# Shaping a nanobody against a bacterial acylphosphatase

The target, a bacterial acylphosphatase: MKAYHLLIKGHVQGVGYRNAMEWTAHRLGVKGWVRNRKEGTVEAVVEGNDASVARLLKWCWQGPPNAYVTAIEETEQAPEGLQGFVRKPTV

The starting nanobody, numbered sequentially rather than by an antibody scheme: EVKLVESGGGLVQPGGSLRLSCAASGSLSSLLIVGWYRQTPGKQRDLVADIVDEIYTEYGDSVKGRFTISRDNTKNTVYLQMNSLKPEDTAVYYCYGFKLSTPIYWGQGTQVTVSS

Predicted structure:
């Protein structure tokens, strides 16, 4: 089991990033959440088995077709036993 | 820094086979994921196959049962064996690698053309 807090930077808002990440996380069986931040970044927590989390982290650099990711800040954290993968309100 | 170089592309008839190779300049063991994407003009790159932690393979739906990804640690090389090739497999095939906190590493691509 692995868990990460992510801050995703670039042209990542208004391009369907959160919807695509939610879809991808569900396909991979990764739990957590994703939200926009007012400064223009996408923030997420991702949690799951090592292989699935690795694949989601790789996808985060790709993003949906119109996204352009310039950096991702990753912070490993202890798994919390999160259920599902959801979108959270913008903060 | 890892550099990836593909080889083995070419022209093949439907039903034929090709083996693509991807040689890494750095150690493959430094990459968490290695694999292959392909791209046709005007479309996004589609996953063909990849390996996580040297053991967890994944395949795109259209290639399952026909393609096999493998790696050879002694040659620092990733392979894509492509059997029962179809015209829709025509694309540029890209080797890729991923490790945490870095953008995806891409090879230059190798053209595969399946045509009678």
């Amino acid at each position: 089991m692995k868990a990460y807090h992510l801050l995703i930077k670039g042209h990542v808002q208004g391009v369907g990033y959160r919807n695509a990440m939610e879809w991808t996380a569900h396909r991979l069986g990764v739990k957590g959440w994703v939200r926009n931040r007012k400064e223009g970044t996408v923030e997420a927590v991702v949690e799951g088995n090592d292989a699935s989390v690795a694949r989601l982290l790789k996808w985060c650099w790709q993003g949906p077709p119109n996204a352009y990711v310039t950096a991702i800040e990753e912070t490993e954290q202890a798994p919390e036993g999160l259920q599902g993968f959801v979108r959270k309100p913008t903060v | 820094e890892v550099k990836l170089v593909e080889s083995g592309g070419g022209l093949v008839q439907p039903g034929g086979s090709l083996r693509l190779s991807c040689a890494a300049s750095g150690s493959l063991s430094s990459l968490l994921i290695v694999g292959w994407y392909r791209q046709t003009p005007g479309k996004q790159r589609d996953l063909v196959a990849d390996i996580v932690d040297e053991i967890y393979t994944e395949y795109g739906d259209s290639v399952k049962g026909r393609f096999t990804i493998s790696r050879d640690n002694t040659k620092n090389t990733v392979y894509l064996q492509m059997n029962s090739l179809k015209p829709e497999d025509t694309a540029v095939y890209y080797c890729y690698g991923f490790k945490l906190s870095t953008p995806i590493y891409w090879g230059q691509g190798t053209q595969v053309t399946v045509s009678s």

All structures here, and all verdicts on whether binding rises, falls or holds, are computed rather than measured.

## Contacts from the CDR loops

Modeling suggests that the first candidate, L32Q/T102H, gains affinity for the target. In the binder's CDR1, Q32 rests against the target's A54 as leucine did. In CDR3, T102 had a backbone hydrogen bond to the target's W61, which H102 only grazes. These contacts don't explain the gain, and neither substitution can be credited alone. This candidate becomes the parent, the design on which further substitutions are made.

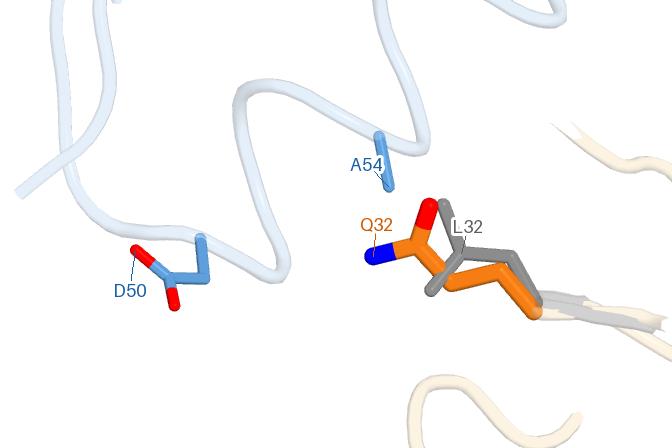
L32Q near the target's D50 and A54, with the old side chain in gray, the new one in orange and target residues in blue. Only one of the repeated predictions is pictured each time, with dashes for its possible hydrogen bonds; the discussion ignores those that don't recur across predictions.

S101D, in CDR3, is predicted to reduce affinity. Serine hydrogen-bonds to the target's E74, both through the backbone and by a further bond. Aspartate keeps only the backbone link and brings a negative charge close to the glutamate, so repulsion is a likely cause. The parent keeps S101.

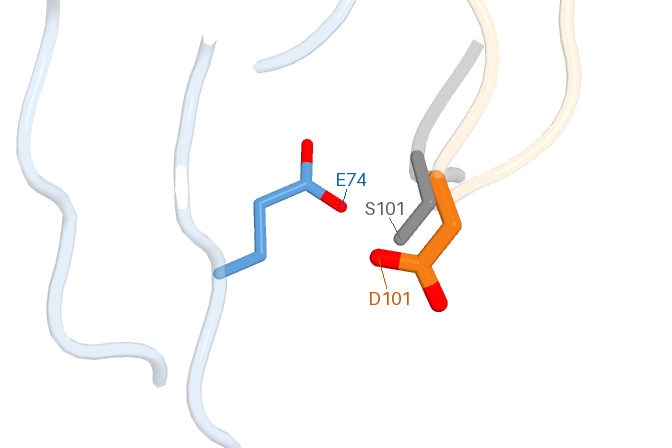
S101D beside the target's E74.

The model's verdict on Y56D is improved binding. This CDR2 tyrosine lies against the target's A51 and makes a backbone hydrogen bond to its R55. Aspartate preserves both and adds a salt bridge to R55, the probable source of the gain. The same side chain that seemed to repel a glutamate suits an arginine, and D56 joins the parent.

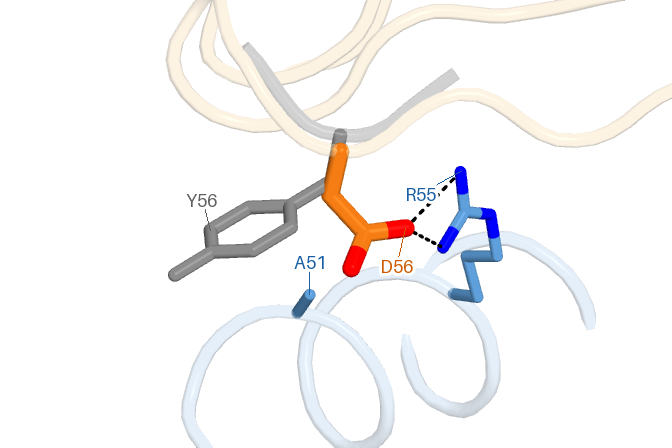
Y56D with the target's A51 and R55.

Should the binder carry I104V, its predicted affinity falls sharply. In CDR3, isoleucine spans the target's K58, W61 and Q62, while valine, a carbon shorter, reaches only K58. Losing cover over W61 and Q62 may be what makes so small a change costly in this parent. I104 stays.

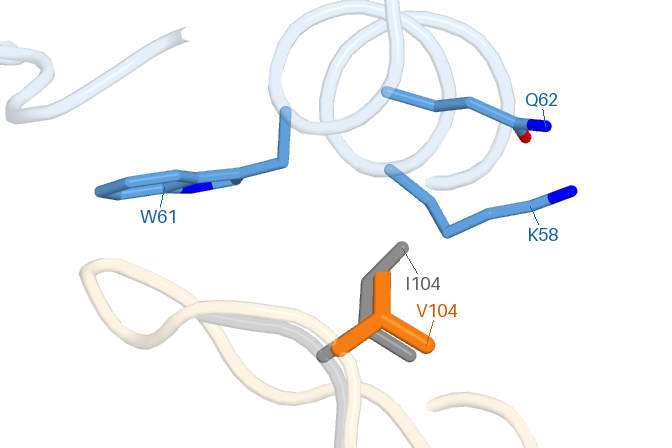
I104V facing the target's K58, W61 and Q62.

## Along the helix from A51 to Q62

When I33Y/V52L is introduced into the parent, predicted binding declines steeply. The binder's I33, in CDR1, normally nestles against the target's A54, R55 and K58, and V52, in CDR2, against A51 and R55. The candidate has no reliable modeled position on the target. Larger side chains may crowd the helix, but that is a guess, and the pair is dropped.

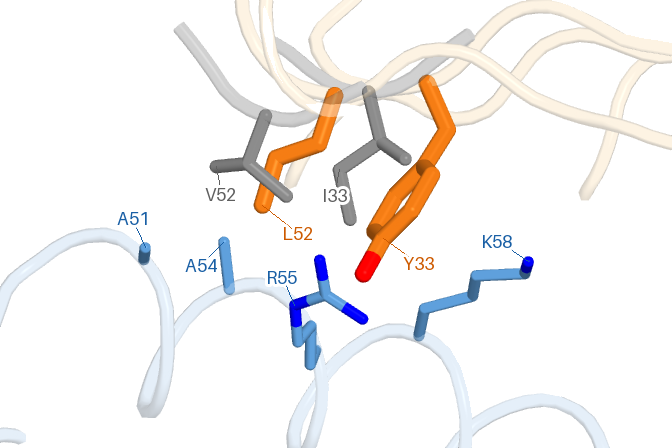
I33Y/V52L with the target's A51, A54, R55 and K58.

The next change is I33E alone, and the predicted hold is looser. Glutamate forms a salt bridge with the target's K58, and the binder's Y96 gains a hydrogen bond to that lysine, but position 33 loses touch with A54 and R55. Charge pairing apparently cannot replace isoleucine's nonpolar fit, so I33 remains.

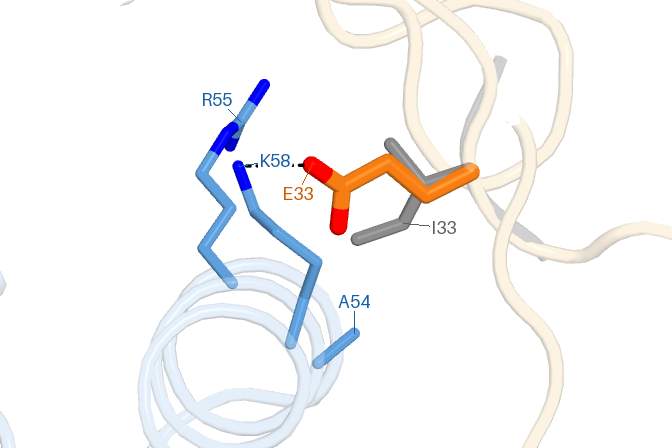
I33E beside the target's A54, R55 and K58.

Modeling suggests that the binder gains affinity with E58M/Y96I. In CDR2, E58 had salt bridges to the target's R27 and R55. Methionine gives these up, stays against R55 and reaches the target's L28, a natural partner for a greasy side chain. In CDR3, Y96 leaned on the target's K58, which I96 hardly reaches.

The framework contacts shift too. The binder's Q44 now meets the target's Q62 and hydrogen-bonds to the G63 backbone, and its R45 makes a backbone hydrogen bond to Q62. Meanwhile, Y37 loses its hydrogen bond to Q62 and I104 loses contact with it. The gain could come from either substitution or from this resettling, and both are carried forward.

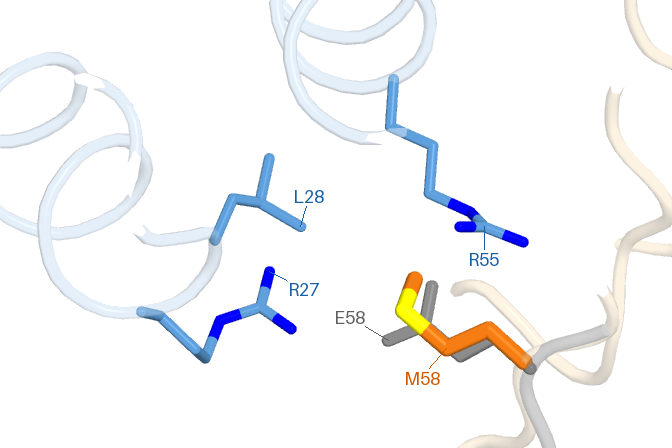
E58M with the target's R27, L28 and R55.

I33V/I96V is an affinity-reducing pair in the modeled complex. V33 still meets the target's A54 and K58 but falls short of R55, and V96 loses even the faint contact I96 had with K58. Thinner packing is a plausible cause, though the blame can't be divided. Both isoleucines stay.

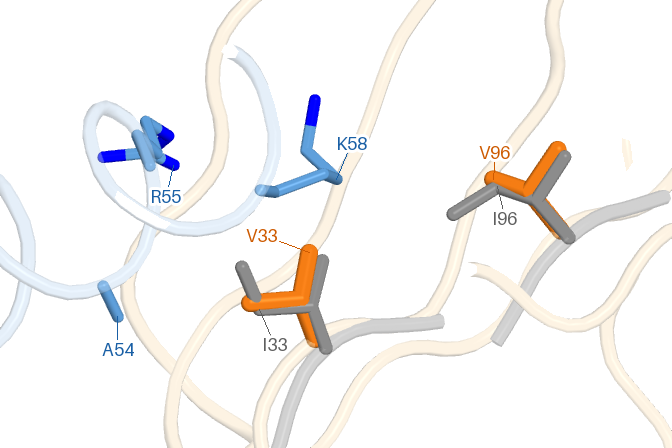
I33V/I96V near the target's A54, R55 and K58.

For V52T/F98D, the model returns severely impaired binding. It cannot place this candidate with confidence, so only the old contacts are known: the binder's V52 against the target's A51 and R55, and its CDR3 residue F98 against L57, K58 and W61. Both substitutions put polar groups on largely nonpolar surfaces, which may be the trouble. Neither is kept.

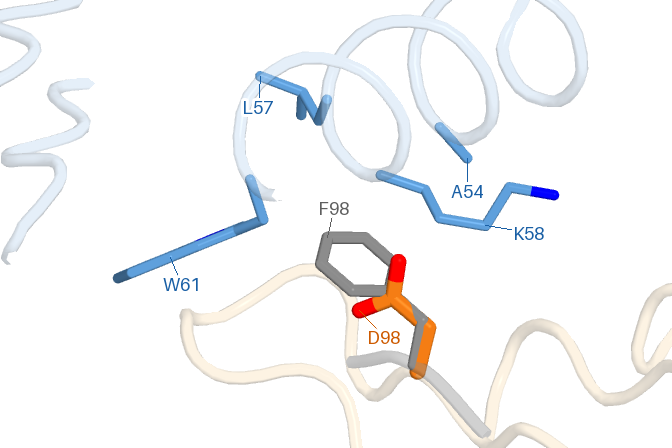
F98D, laid onto the parent's pose, with the target's A54, L57, K58 and W61.

With D50W/D56E, affinity is expected to fall a long way. Again no trustworthy pose emerges. In the parent's CDR2, D50 forms salt bridges with the target's R55 and K58, and D56 pairs with R55. Tryptophan removes a charge and adds bulk, while glutamate holds its charge farther out. Either could upset this network, and the parent retains its aspartates.

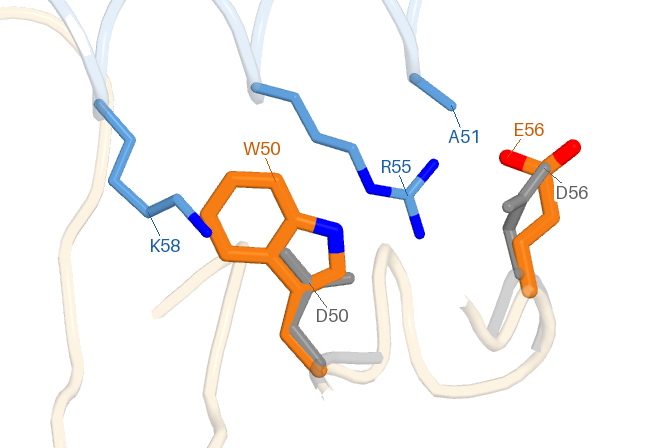
D50W/D56E, laid onto the parent's pose, with the target's A51, R55 and K58.

## The flanks, from L28 to Y4 and E74

When D56V/L100F enters the parent, modeled binding declines heavily. V56 keeps the backbone hydrogen bond to the target's R55 but loses the salt bridge and the contact with A51. In CDR3, L100 lay against the target's strand residues Y4 and E74, whereas F100 meets L57 instead. The binder's Q44 also slips off Q62. The lost salt bridge fits the lesson of Y56D, but F100 may share the blame, and both are discarded.

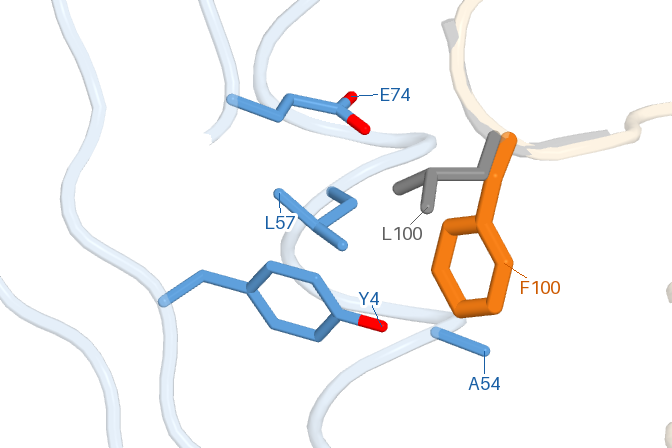
L100F with the target's Y4, A54, L57 and E74.

Next comes M58Q/P103Y, and the predicted hold is much looser. The binder's Q58 stays against the target's R55 but leaves L28. In CDR3, Y103 touches the target's W61 as proline did, yet the binder's Q44 loses Q62, G63 and P65. A polar residue at 58 or a less rigid CDR3 might unsettle the wider interface. The parent is unchanged.

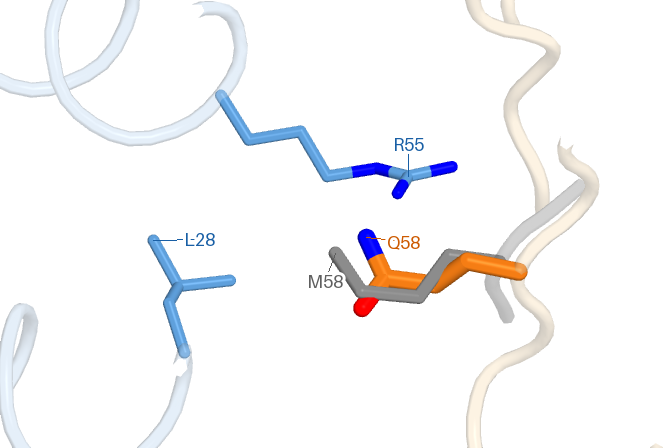
M58Q beside the target's L28 and R55.

Modeling suggests that the binder retains its affinity with T57P. Threonine and proline alike only brush the target's R55, so this CDR2 position seems to contribute little. The neighboring D56 loses contact with the target's A51 at no evident cost. With nothing gained, T57 stays.

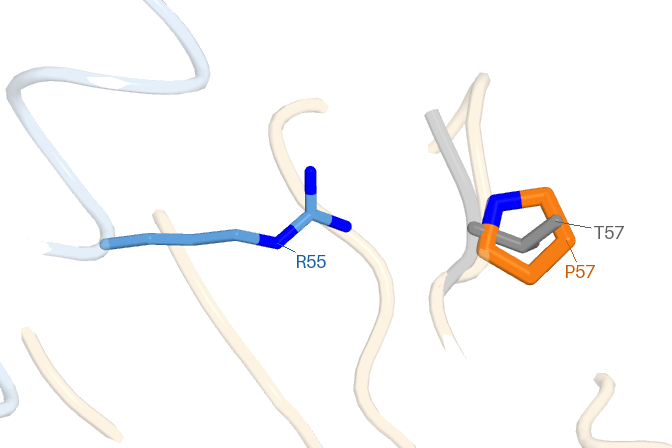
T57P near the target's R55.

## CDR3 and its neighbors around W61

L100F/P103R is predicted to be strongly affinity-reducing. This time F100 keeps the target's Y4 and E74 and adds L57, while R103 still touches W61. However, the binder's S101 loses its backbone hydrogen bond to E74, and Q44 leaves Q62. These shifts hardly explain so large a drop. L100F and the loss of P103 each recur in poor candidates, but neither is tested alone. The pair is set aside.

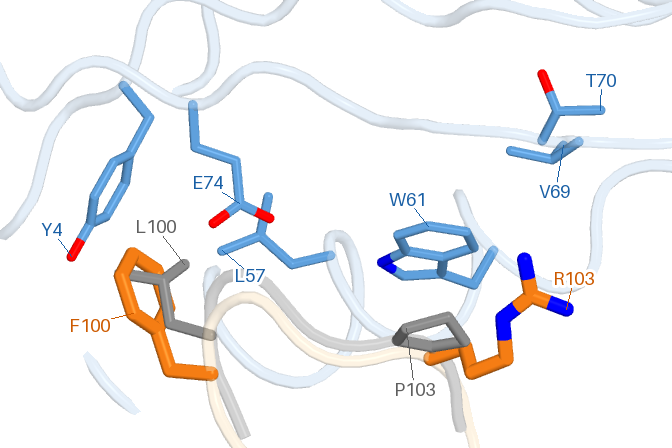
L100F/P103R among the target's Y4, L57, W61, V69, T70 and E74.

The model reports essentially unaltered binding for I104P. Proline keeps contact with the target's W61 and gives up K58, which the binder's I96 picks up, while L100 leaves E74. Valine lost W61 and fared far worse, suggesting that the tryptophan is the contact that counts here, although the parents differ. I104 is retained.

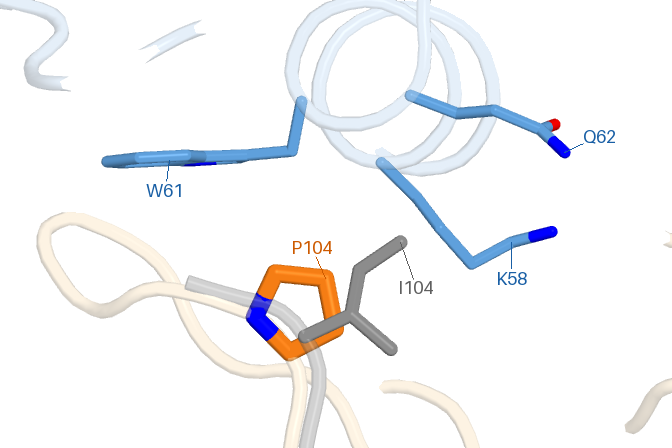
I104P with the target's K58, W61 and Q62.

Should the binder carry F98Y, its affinity is expected to hold steady. Tyrosine covers the target's L57, K58 and W61 just as phenylalanine does, so the ring seems to do the work. The binder's S101 loses its backbone hydrogen bond to E74 with no apparent penalty. The parent keeps F98.

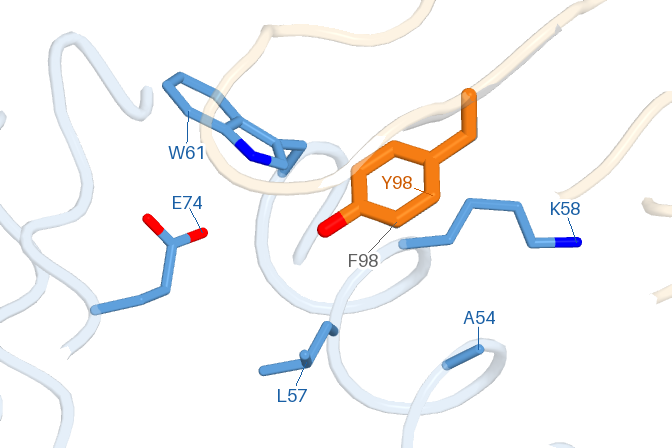
F98Y with the target's A54, L57, K58, W61 and E74.

When L100M goes into the parent, predicted binding stays about level. Methionine preserves leucine's contacts with the target's Y4 and E74 and extends to L57. A flexible nonpolar chain appears to fit, but the added contact brings no clear benefit, and L100 remains.

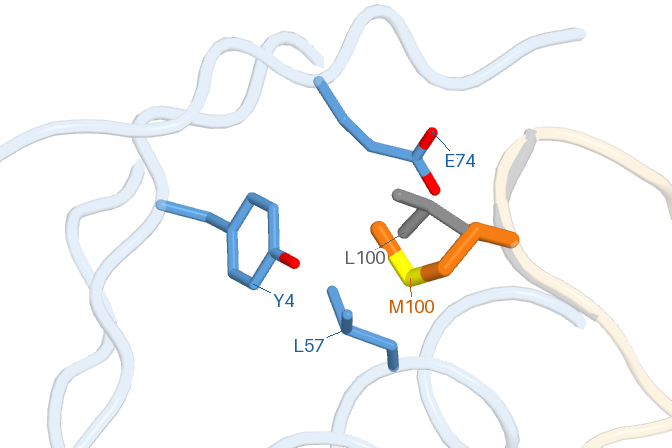
L100M beside the target's Y4, L57 and E74.

The change to I33M gives a looser computed hold. Methionine touches the target's R55 and K58 but misses A54. The binder's I104 regains Q62, while Q44 and R45 lose their links to the target's Q62–G63 stretch. Being nonpolar is apparently not enough: of the modeled side chains at 33, only isoleucine reaches A54, R55 and K58 together. It stays.

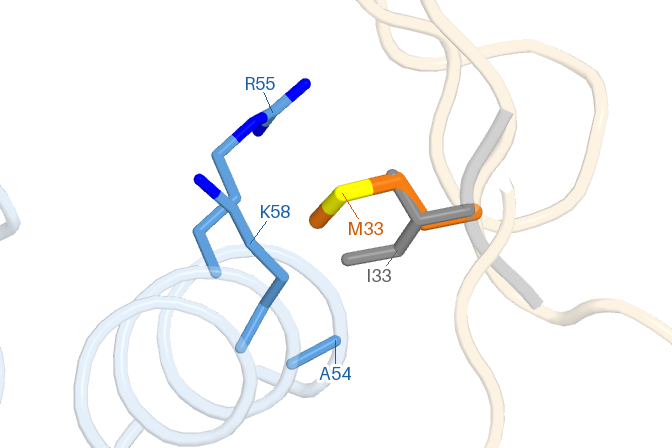
I33M against the target's A54, R55 and K58.

Modeling suggests that affinity is preserved with T57P/F98W. The binder's W98 keeps the target's L57, K58 and W61 and adds A54. P57 again skims R55, and D56 again loses A51. Since T57P was neutral alone, position 98 seems to accept a larger ring without profiting from it. The pair is not adopted.

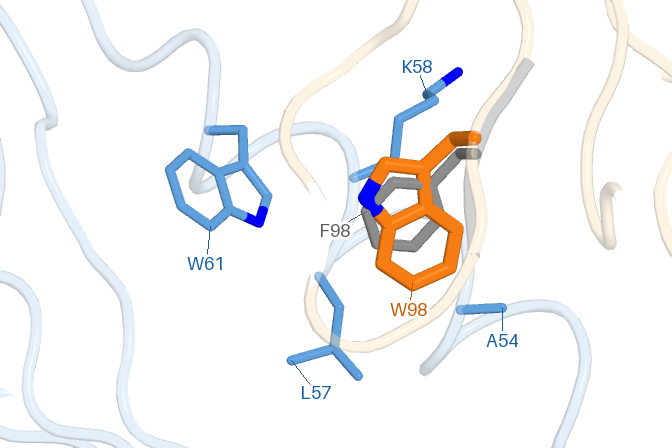
F98W with the target's A54, L57, K58 and W61.

## The whole interface

The best design overall carries L32Q/Y56D/E58M/Y96I/T102H. It is predicted to bind far better than the starting nanobody, with a confidently modeled interface.

Its sequence: EVKLVESGGGLVQPGGSLRLSCAASGSLSSLQIVGWYRQTPGKQRDLVADIVDEIDTMYGDSVKGRFTISRDNTKNTVYLQMNSLKPEDTAVYYCIGFKLSHPIYWGQGTQVTVSS

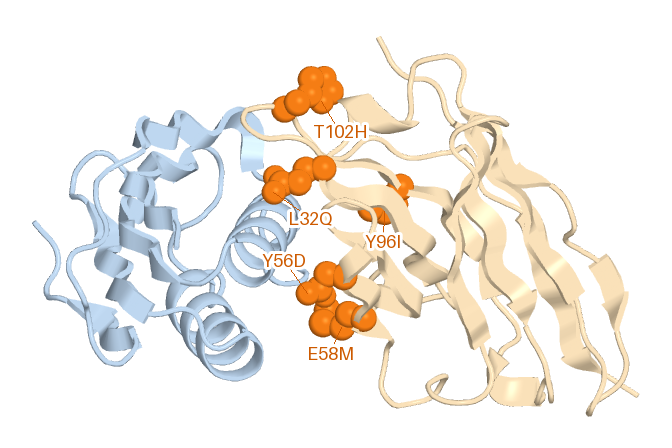
The final complex, with the target in pale blue, the binder in pale orange and the side chains that differ from the start as orange spheres.

The predictions favor a binder that covers the target's helix from A51 to Q62 with a mix of charge and close packing. Aspartates at binder positions 50 and 56 pair with the target's R55, and the one at 50 also reaches K58. Beside them, the models prefer isoleucine at 33, with compact V52 against A51 and R55. M58 reaches the target's L28, though its benefit is seen only together with Y96I.

Around the target's W61, the predictions favor an aromatic ring at binder position 98, whether F, Y or W, and a residue at 104 that keeps touching the tryptophan, such as isoleucine or proline. P103 lies there too and is safest left alone. Toward the target's Y4 and E74, leucine or methionine suits position 100, and 101 does better with serine's neutral hydroxyl than with an acid. In the framework, the binder's Y37 hydrogen-bonds to K58, while Q44 and R45 hold the stretch from Q62 to P65.

The models disfavor a negative charge next to the target's E74, valine at binder position 104, and trading I33 for glutamate or methionine. On the weaker evidence of paired substitutions, they also discourage extra bulk at 33, 50 or 52, polar replacements at 52, 58 or 98, and phenylalanine at 100. An added contact or salt bridge is no guarantee of better predicted binding, especially when it displaces packing that already fits.